# Shaping a minibinder against a CHAP domain

A tyrosine sits beside an arginine in a surface loop of the target, a CHAP domain-containing protein from Actinomycetes, offering an aromatic ring next to a positive charge. The starting design is an 81-residue helical minibinder.

Target sequence: MQVASPGDGTAQGAIEWFQARIGDTSYQGLCEKAVENAWGTTGVWPSAIAHWKGAVRAGKAHTDGSTPPKGAFVYWDISRYGHVGIADGKGGFYATSVNGAIGHANSLSYFDNYLGWSDPQVPAS

Starting binder sequence: MTEAEFQRLAARLSDAAIAEARRALRRRRARGLPAAAIEALFERIFRRQLRRLRAQNPSVTFSPDQIDTMYRRAFHEFLQQ

The two are predicted to dock like this:
């Protein structure tokens, strides 16, 4: 039996981190911090767009329209700093700013200008 | 504060800190400074600009995590150029 806990470094742990925080407004503006904390780390990237560019440089970005696997980072170009969430494995995601708080959306089209997804591990710098 | 409000203030702070830091380095012709000295200069400038932003927006409160994020974004962008 596989047991996960929030922020334990697994995809299920990342999902549970977000699920425990649905409605939490304290992460507004801090989307990258939220996804990193969900994966059990902090302070790697200053923003979602920096993370996306790092994933591209590392060869971990996918722009082919494929469905992101559970736990993968999903990205949008909707601000100077970008936006990022955690894929649920079913075509939806968890992120900040879903109805003004941490939330879940059923489709990546909830936000405009989807960029793609990256492998579900925060790249080392 | 909303996501959009935070991102707008973060962008203003970044722009102001980067512009001042670039002027400061140009005046000193200091492109050869050690990385630690450059960061120390940038952090001093960032803290000044943060004080200005707070004075201009007295109803806004920034958490320590928000301040850290704003700093790291500004410094990261500064180094990109």
């Amino acid at each position: 039996m596989q047991v996960a806990s929030p922020g334990d470094g697994t995809a299920q742990g990342a999902i549970e981190w977000f699920q425990a925080r649905i409605g939490d407004t304290s992460y507004q503006g801090l989307c990258e911090k939220a996804v990193e904390n969900a994966w059990g780390t902090t302070g790697v990237w200053p923003s979602a767009i920096a993370h996306w560019k790092g994933a591209v440089r590392a060869g971990k970005a996918h722009t082919d329209g494929s469905t992101p696997p559970k736990g993968a980072f999903v990205y949008w170009d909707i601000s100077r700093y970008g936006h990022v969430g955690i894929a649920d494995g079913k075509g939806g995601f968890y992120a900040t700013s879903v109805n003004g708080a941490i939330g879940h959306a059923n489709s990546l089209s909830y936000f405009d200008n989807y960029l793609g997804w990256s492998d579900p591990q925060v790249p080392a710098s | 504060m909303t996501e959009a409000e935070f991102q707008r203030l973060a962008a203003r702070l970044s722009d102001a800190a980067i512009a001042e830091a670039r002027r400061a380095l140009r005046r000193r012709r200091a492109r050869g400074l050690p990385a630690a000295a450059i960061e120390a200069l940038f952090e001093r400038i960032f803290r000044r600009q943060l004080r200005r932003l707070r004075a201009q927006n007295p109803s806004v409160t920034f958490s320590p995590d928000q301040i850290d994020t704003m700093y790291r974004r500004a410094f990261h962008e500064f180094l990109q150029q």

Binder helix 1 runs past the target's Gly29, Leu30, Arg80 and Tyr81, while helix 3 reaches from the target's Lys33 across Pro46 to Arg80. Every structure and outcome here comes from computational prediction, with nothing measured in an assay. Mutations are always in the binder, and each trial is compared with the parent, the best design up to that point.

## Trial 1: Glu3→Gln

Glu3, in helix 1, hydrogen-bonds to the target's Ser97 and Gly29 backbone. Replacing its carboxylate with an amide brings a predicted gain, and the variant becomes the parent. Gln3 keeps the Ser97 bond and packs against Gly29, while binder Gln7 now meets the target's Tyr81. That added packing may explain the improvement.

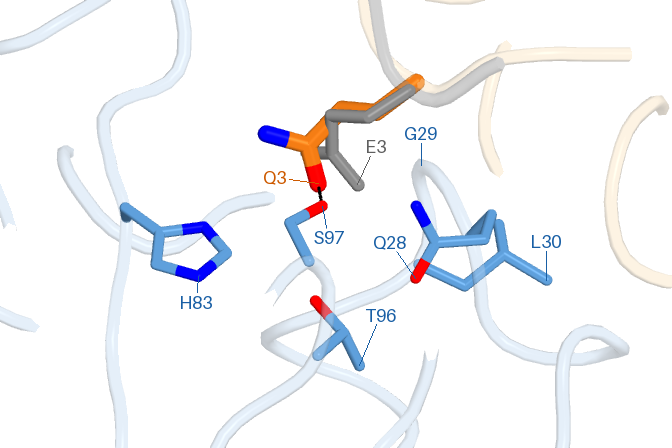
Glu3→Gln near Gly29 and Ser97, with the old side chain gray, the new one orange and target residues blue. In every panel, a dashed line is a polar contact in that particular model; the text follows the consensus of the predictions, so the two can differ.

## Trial 2: Glu43→Arg

Binder Glu43 lies in helix 2 and has no steady contact with the target. Computed binding goes up with the charge reversal, which is carried forward. Arg43 makes no lasting contact either, so the interface does not explain the result.

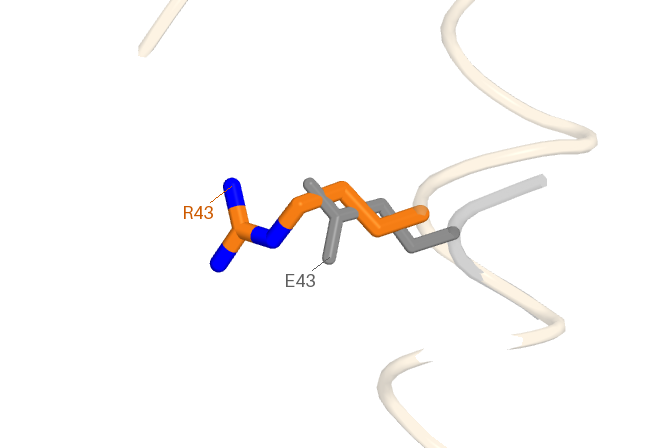
Glu43→Arg, with no target residue close enough to draw.

## Trial 3: Phe6→Arg/Arg73→Ile/Glu77→Asp

Phe6 packs against the target's Gly29 and Leu30. Arg73 hydrogen-bonds to the target backbone at Gly29 and Pro46 and rests on Pro46 and Tyr81, while Glu77 forms a salt bridge with Arg80. The combination is computed to be strongly unfavorable, and no reliable complex emerges. Putting a charge in place of the phenyl ring may be costly, but these mutations cannot be judged separately.

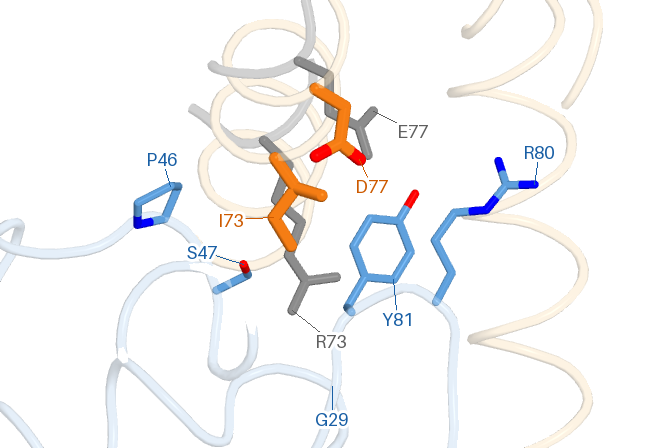
Arg73→Ile and Glu77→Asp near the target's Pro46, Arg80 and Tyr81.

## Trial 4: Gln7→Lys/Arg72→Ala/His76→Gly

Gln7 touches the target's Tyr81, and His76 its Pro46. Arg72 packs on the target's Gly43 and Pro46 and hydrogen-bonds to the Gly43 and Trp45 backbone. The predicted loss is large, leaving the binder's placement uncertain. Alanine and glycine probably strip the cover from Pro46, and glycine may also loosen helix 3, although Lys7 could contribute.

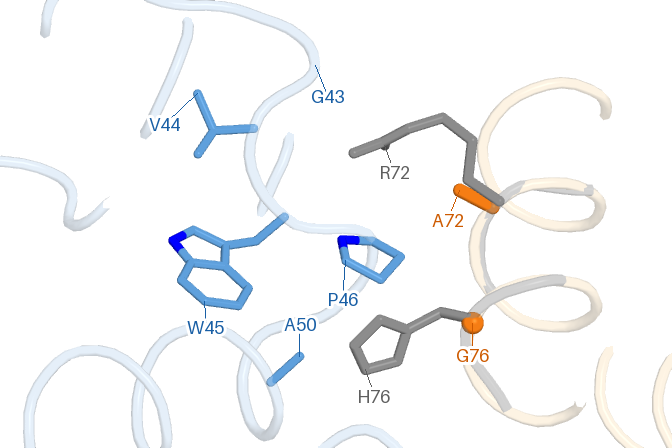
Arg72→Ala and His76→Gly, overlaid on the parent's pose near the target's Gly43, Trp45 and Pro46.

## Trial 5: Phe6→Gln

The ring of Phe6 lies against the target's Gly29 and Leu30. With glutamine there, computed binding goes down sharply, and the model finds no convincing arrangement. This mutation stands alone, so the position itself matters. A flexible amide is probably a poor substitute for a flat, nonpolar face against glycine and leucine.

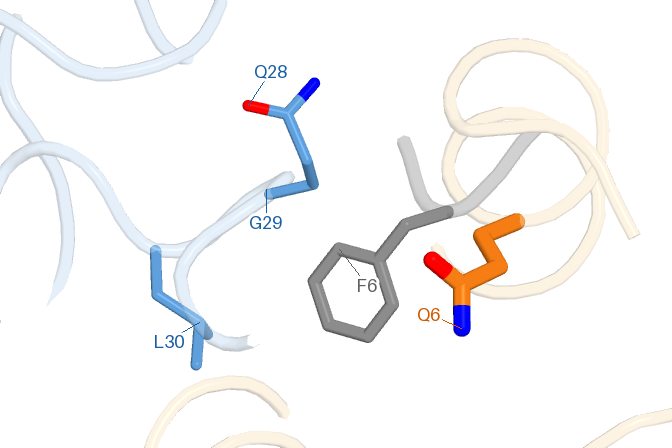
Phe6→Gln, overlaid on the parent's pose beside the target's Gly29 and Leu30.

## Trial 6: Gln3→Asp/His76→Gln/Glu77→Leu

In this parent, Gln3 packs on the target's Gly29 and Ser97 and hydrogen-bonds to His83. His76 covers the target's Pro46, and Glu77 pairs with Arg80. The result is a large predicted loss, without a trustworthy pose. Leucine cannot form the salt bridge, a plausible cause, though the shorter Asp3 and the missing histidine ring may share the blame.

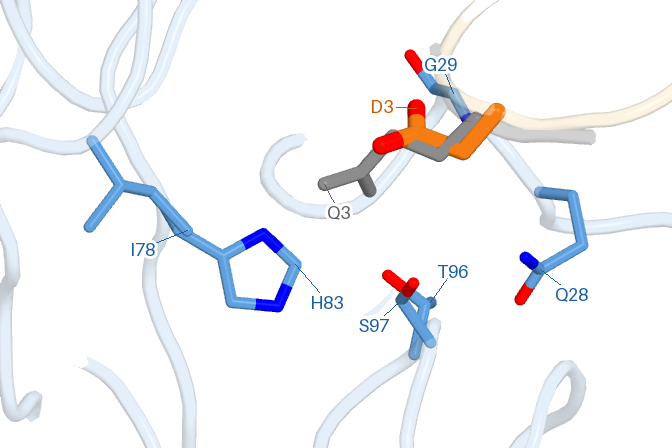
Gln3→Asp, overlaid on the parent's pose near the target's Gly29, His83 and Ser97.

## Trial 7: Gln66→Tyr

Gln66, in helix 3, packs against the target's Leu30. Tyrosine is computed to be unfavorable here, so the parent stands. Tyr66 keeps the Leu30 contact and adds a hydrogen bond to the target's Gln28 backbone, while binder Gln3 trades packing on Ser97 for a hydrogen bond. These contacts offer no clear reason for the decline.

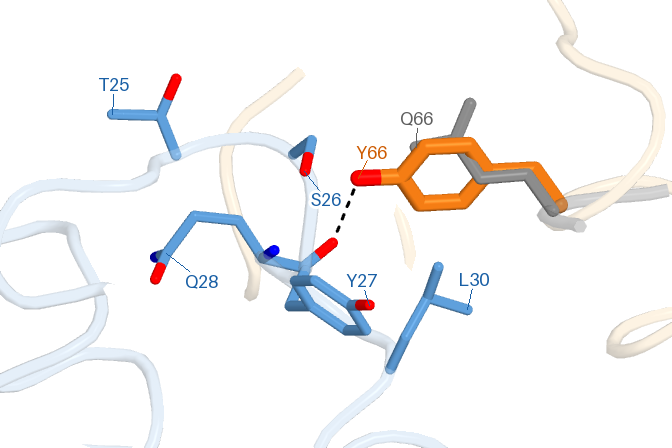
Gln66→Tyr beside the target's Gln28 and Leu30.

## Trial 8: Gln7→Val/Gln66→Tyr/Thr69→Asn

Gln7 rests on the target's Tyr81, while Gln66 and Thr69 both touch its Leu30. Computed binding goes up, and all three mutations enter the parent.

Val7 packs against the target's Ser79 and Tyr81, and Tyr66 again bonds to the Gln28 backbone. Asn69 retains Leu30 and adds a hydrogen bond to the Pro46 backbone. Elsewhere, binder Gln3 exchanges its His83 bond for one to Ser97. Since Tyr66 alone gave a predicted loss, the gain presumably depends on Val7, Asn69 or their interplay with it.

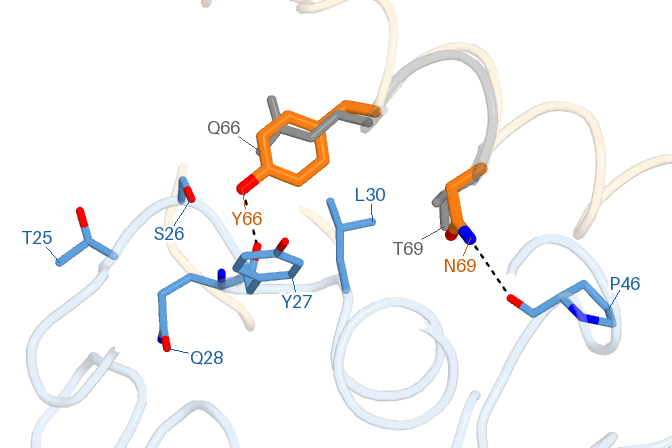
Gln66→Tyr and Thr69→Asn near the target's Gln28, Leu30 and Pro46.

## Trial 9: Phe6→Gln/Tyr66→Thr/Arg73→Phe

Phe6 and Tyr66 both pack on the target's Leu30, with Tyr66 also bonding to the Gln28 backbone. Arg73 spans the target's Gly29, Pro46 and Tyr81. The set is computed to be highly unfavorable. Gln6 and Thr66 only graze the target, Phe73 lies against Ser47, Arg80 and Tyr81, and helix 1 loses backbone hydrogen bonds to Tyr81. Given trial 5, removing Phe6 could be enough to account for this.

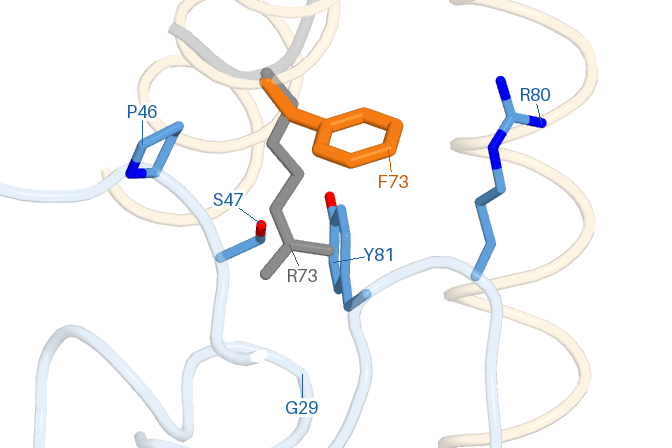
Arg73→Phe among the target's Pro46, Ser47, Arg80 and Tyr81.

## Trial 10: Ala11→Gly/Asp65→Leu/Glu77→Asp

Ala11 packs on the target's Arg80 and makes a backbone hydrogen bond to Tyr81. Asp65 and Glu77 form salt bridges with the target's Lys33 and Arg80, respectively. A large predicted loss follows. Gly11 bonds through its backbone to Arg80 and Tyr81 but loses the packing, Leu65 touches Leu30 and Lys33 without pairing charges, and Asp77 still reaches Arg80. The lost Lys33 bridge, a more flexible helix 1 or the shorter acid could each be responsible.

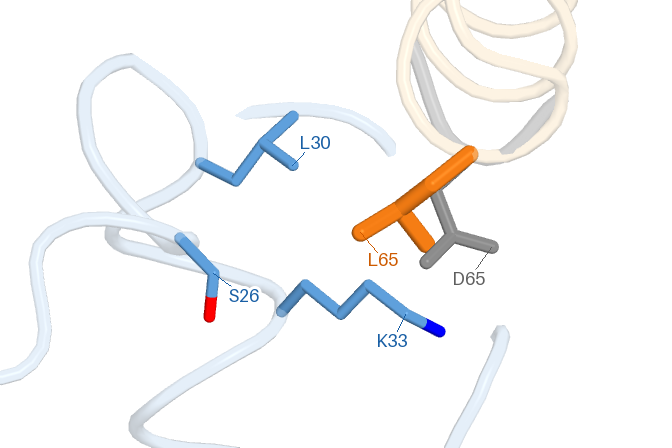
Asp65→Leu near the target's Leu30 and Lys33.

## Trial 11: Ala11→Leu/Tyr66→Val/Arg73→Asn

Ala11 sits against the target's Arg80 and Tyr81, Tyr66 against Gln28 and Leu30, and Arg73 against Gly29, Pro46 and Tyr81. Computed binding goes down steeply, and the complex cannot be placed with confidence. Leucine may crowd the close approach of helix 1, while the smaller valine and asparagine may leave gaps beneath helix 3.

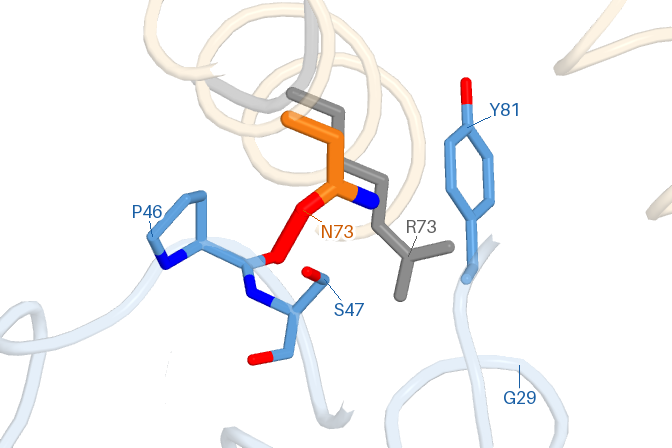
Arg73→Asn near the target's Gly29, Pro46 and Tyr81.

## Trial 12: Gln3→Glu

Gln3 now packs on the target's Gly29 and hydrogen-bonds to Ser97. Restoring glutamate leaves computed binding essentially unchanged, and the parent is retained. Glu3 makes the same contacts, suggesting that glutamine's advantage in trial 1 depended on the surrounding sequence.

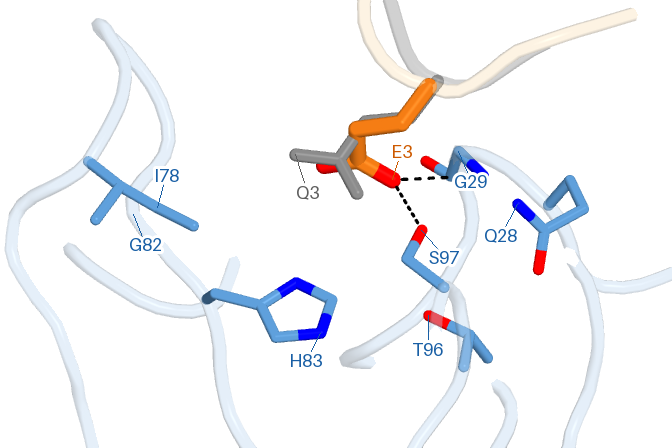
Gln3→Glu near the target's Gly29, His83 and Ser97.

## Trial 13: Glu77→Gln

Glu77, near the end of helix 3, pairs with the target's Arg80. The amide, despite its similar size, produces a large predicted loss. Gln77 still hydrogen-bonds to Arg80, but the salt bridge is gone, as are the contacts of binder Val7 with Ser79 and of the Ala10 backbone with Tyr81. The charge pair probably helps hold the binder against this loop.

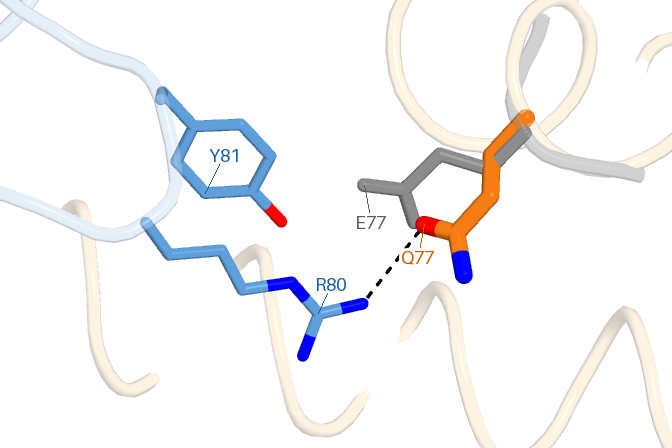
Glu77→Gln beside the target's Arg80 and Tyr81.

## Trial 14: Gln56→Arg

Gln56, in helix 2, makes no persistent target contact. The predicted effect of arginine is neutral, and it is not adopted. Arg56 also stays off the interface, so added positive charge does not seem to be a general benefit.

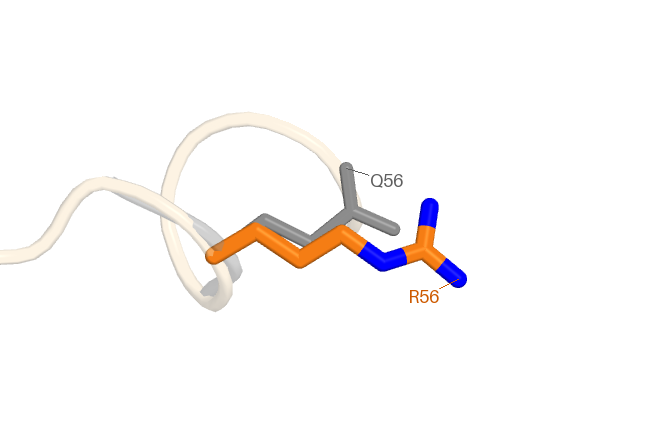
Gln56→Arg, with no target residue near enough to show.

## Trial 15: Met1→Glu/Val7→Leu/Glu77→Arg

Met1 brushes the target's Gln28, Val7 packs on its Ser79 and Tyr81, and Glu77 pairs with Arg80. Together the mutations are computed to be very unfavorable, with no dependable binding mode. Arg77 would face a like charge, and trial 13 suggests that losing the acid is already costly. The effects of Glu1 and Leu7 remain unresolved.

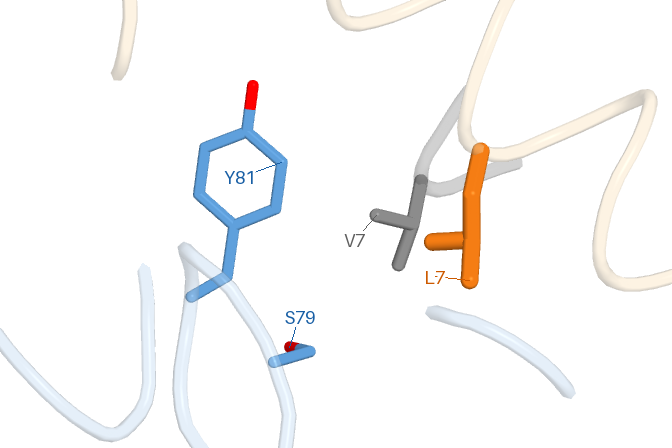
Val7→Leu, overlaid on the parent's pose near the target's Ser79 and Tyr81.

## Trial 16: Gln3→Glu/Ser14→Ala/Arg73→Ile

Gln3 contacts the target's Gly29 and Ser97, and Ser14 by now only skims Arg80 and Tyr81. Arg73 bonds to the target backbone at Gly29 and Pro46 and packs on Pro46 and Tyr81. The outcome is a predicted gain, making this variant the parent.

Glu3 and Ala14 contact the target much as their predecessors did. Ile73 gives up the hydrogen bonds but keeps the packing. Binder Tyr66 adds packing on Gln28, while Ala10 loses its bond to Tyr81. Glu3 alone was neutral, which points toward the other mutations: isoleucine may suit the proline and tyrosine rings, and alanine may steady helix 1. Ile73 also appeared in trial 3, where the accompanying mutations probably caused the loss.

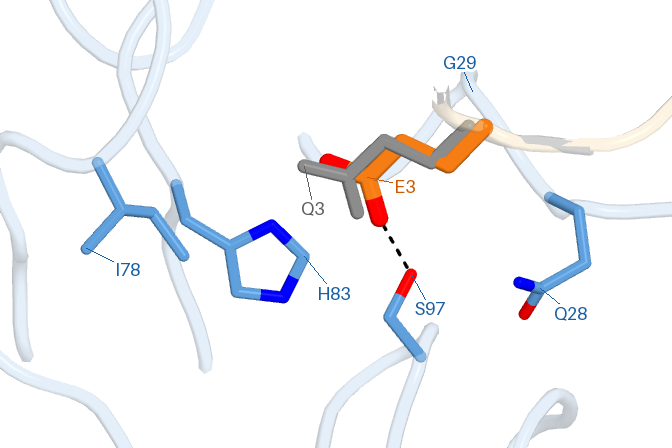
Gln3→Glu among the target's Gln28, Gly29, His83 and Ser97.

## Trial 17: Ala21→Gly/Glu39→Arg/Arg47→Leu

Ala21 in helix 1 and Glu39 and Arg47 in helix 2 all lack steady target contacts. Computed binding holds about level, and the parent stays. The new residues also remain off the interface, although binder Arg72 loses touch with the target's Gly43, a contact that appears dispensable here.

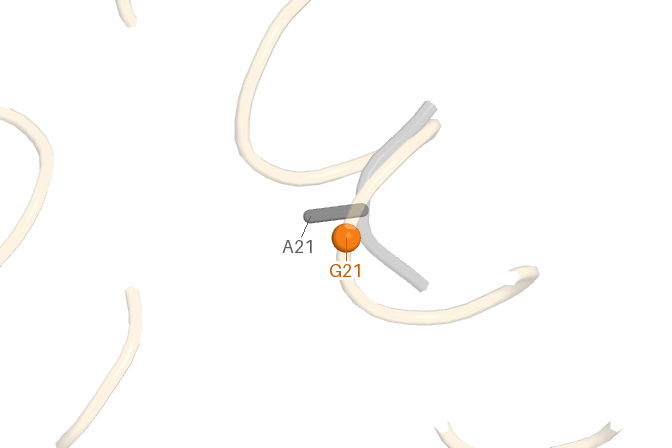
Ala21→Gly, with no target residue within drawing range.

## The resulting design

The best design comes from trial 16. It has a confidently modelled interface and a large predicted gain over the start, carrying Gln7→Val/Ser14→Ala/Glu43→Arg/Gln66→Tyr/Thr69→Asn/Arg73→Ile.

Final binder sequence: MTEAEFVRLAARLADAAIAEARRALRRRRARGLPAAAIEALFRRIFRRQLRRLRAQNPSVTFSPDYIDNMYRIAFHEFLQQ

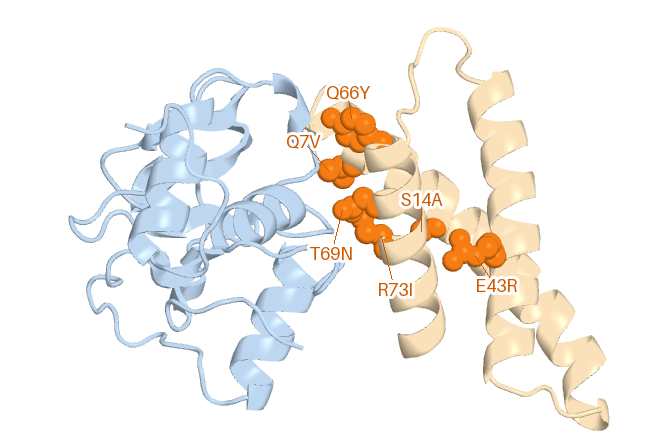
The final complex, with the target pale blue, the binder pale orange and side chains that differ from the start as orange spheres.

## What this target wants from a binder

The predictions most clearly favor phenylalanine at binder position 6, against the target's Gly29 and Leu30, and glutamate at 77, opposite Arg80. Even glutamine is strongly disfavored at either position. Position 3 accepts glutamate or glutamine as a partner for the target's Ser97.

Other preferences rest on combined mutations or modelled contacts. The target's Arg80–Tyr81 loop appears to suit compact, nonpolar residues at binder positions 7, 10 and 11, with Asp15 supplying another acid. The target's Pro46 region takes Asn69 and Arg72 for backbone hydrogen bonds, and Ile73 and His76 for packing. Its Lys33 pairs with Asp65, while Tyr66 covers Gln28 and Leu30 but is favored only alongside Val7 and Asn69.

The predictions argue against removing the acids that face the target's positive charges, uncovering Leu30 or Pro46, or assuming that an extra hydrogen bond will improve a design.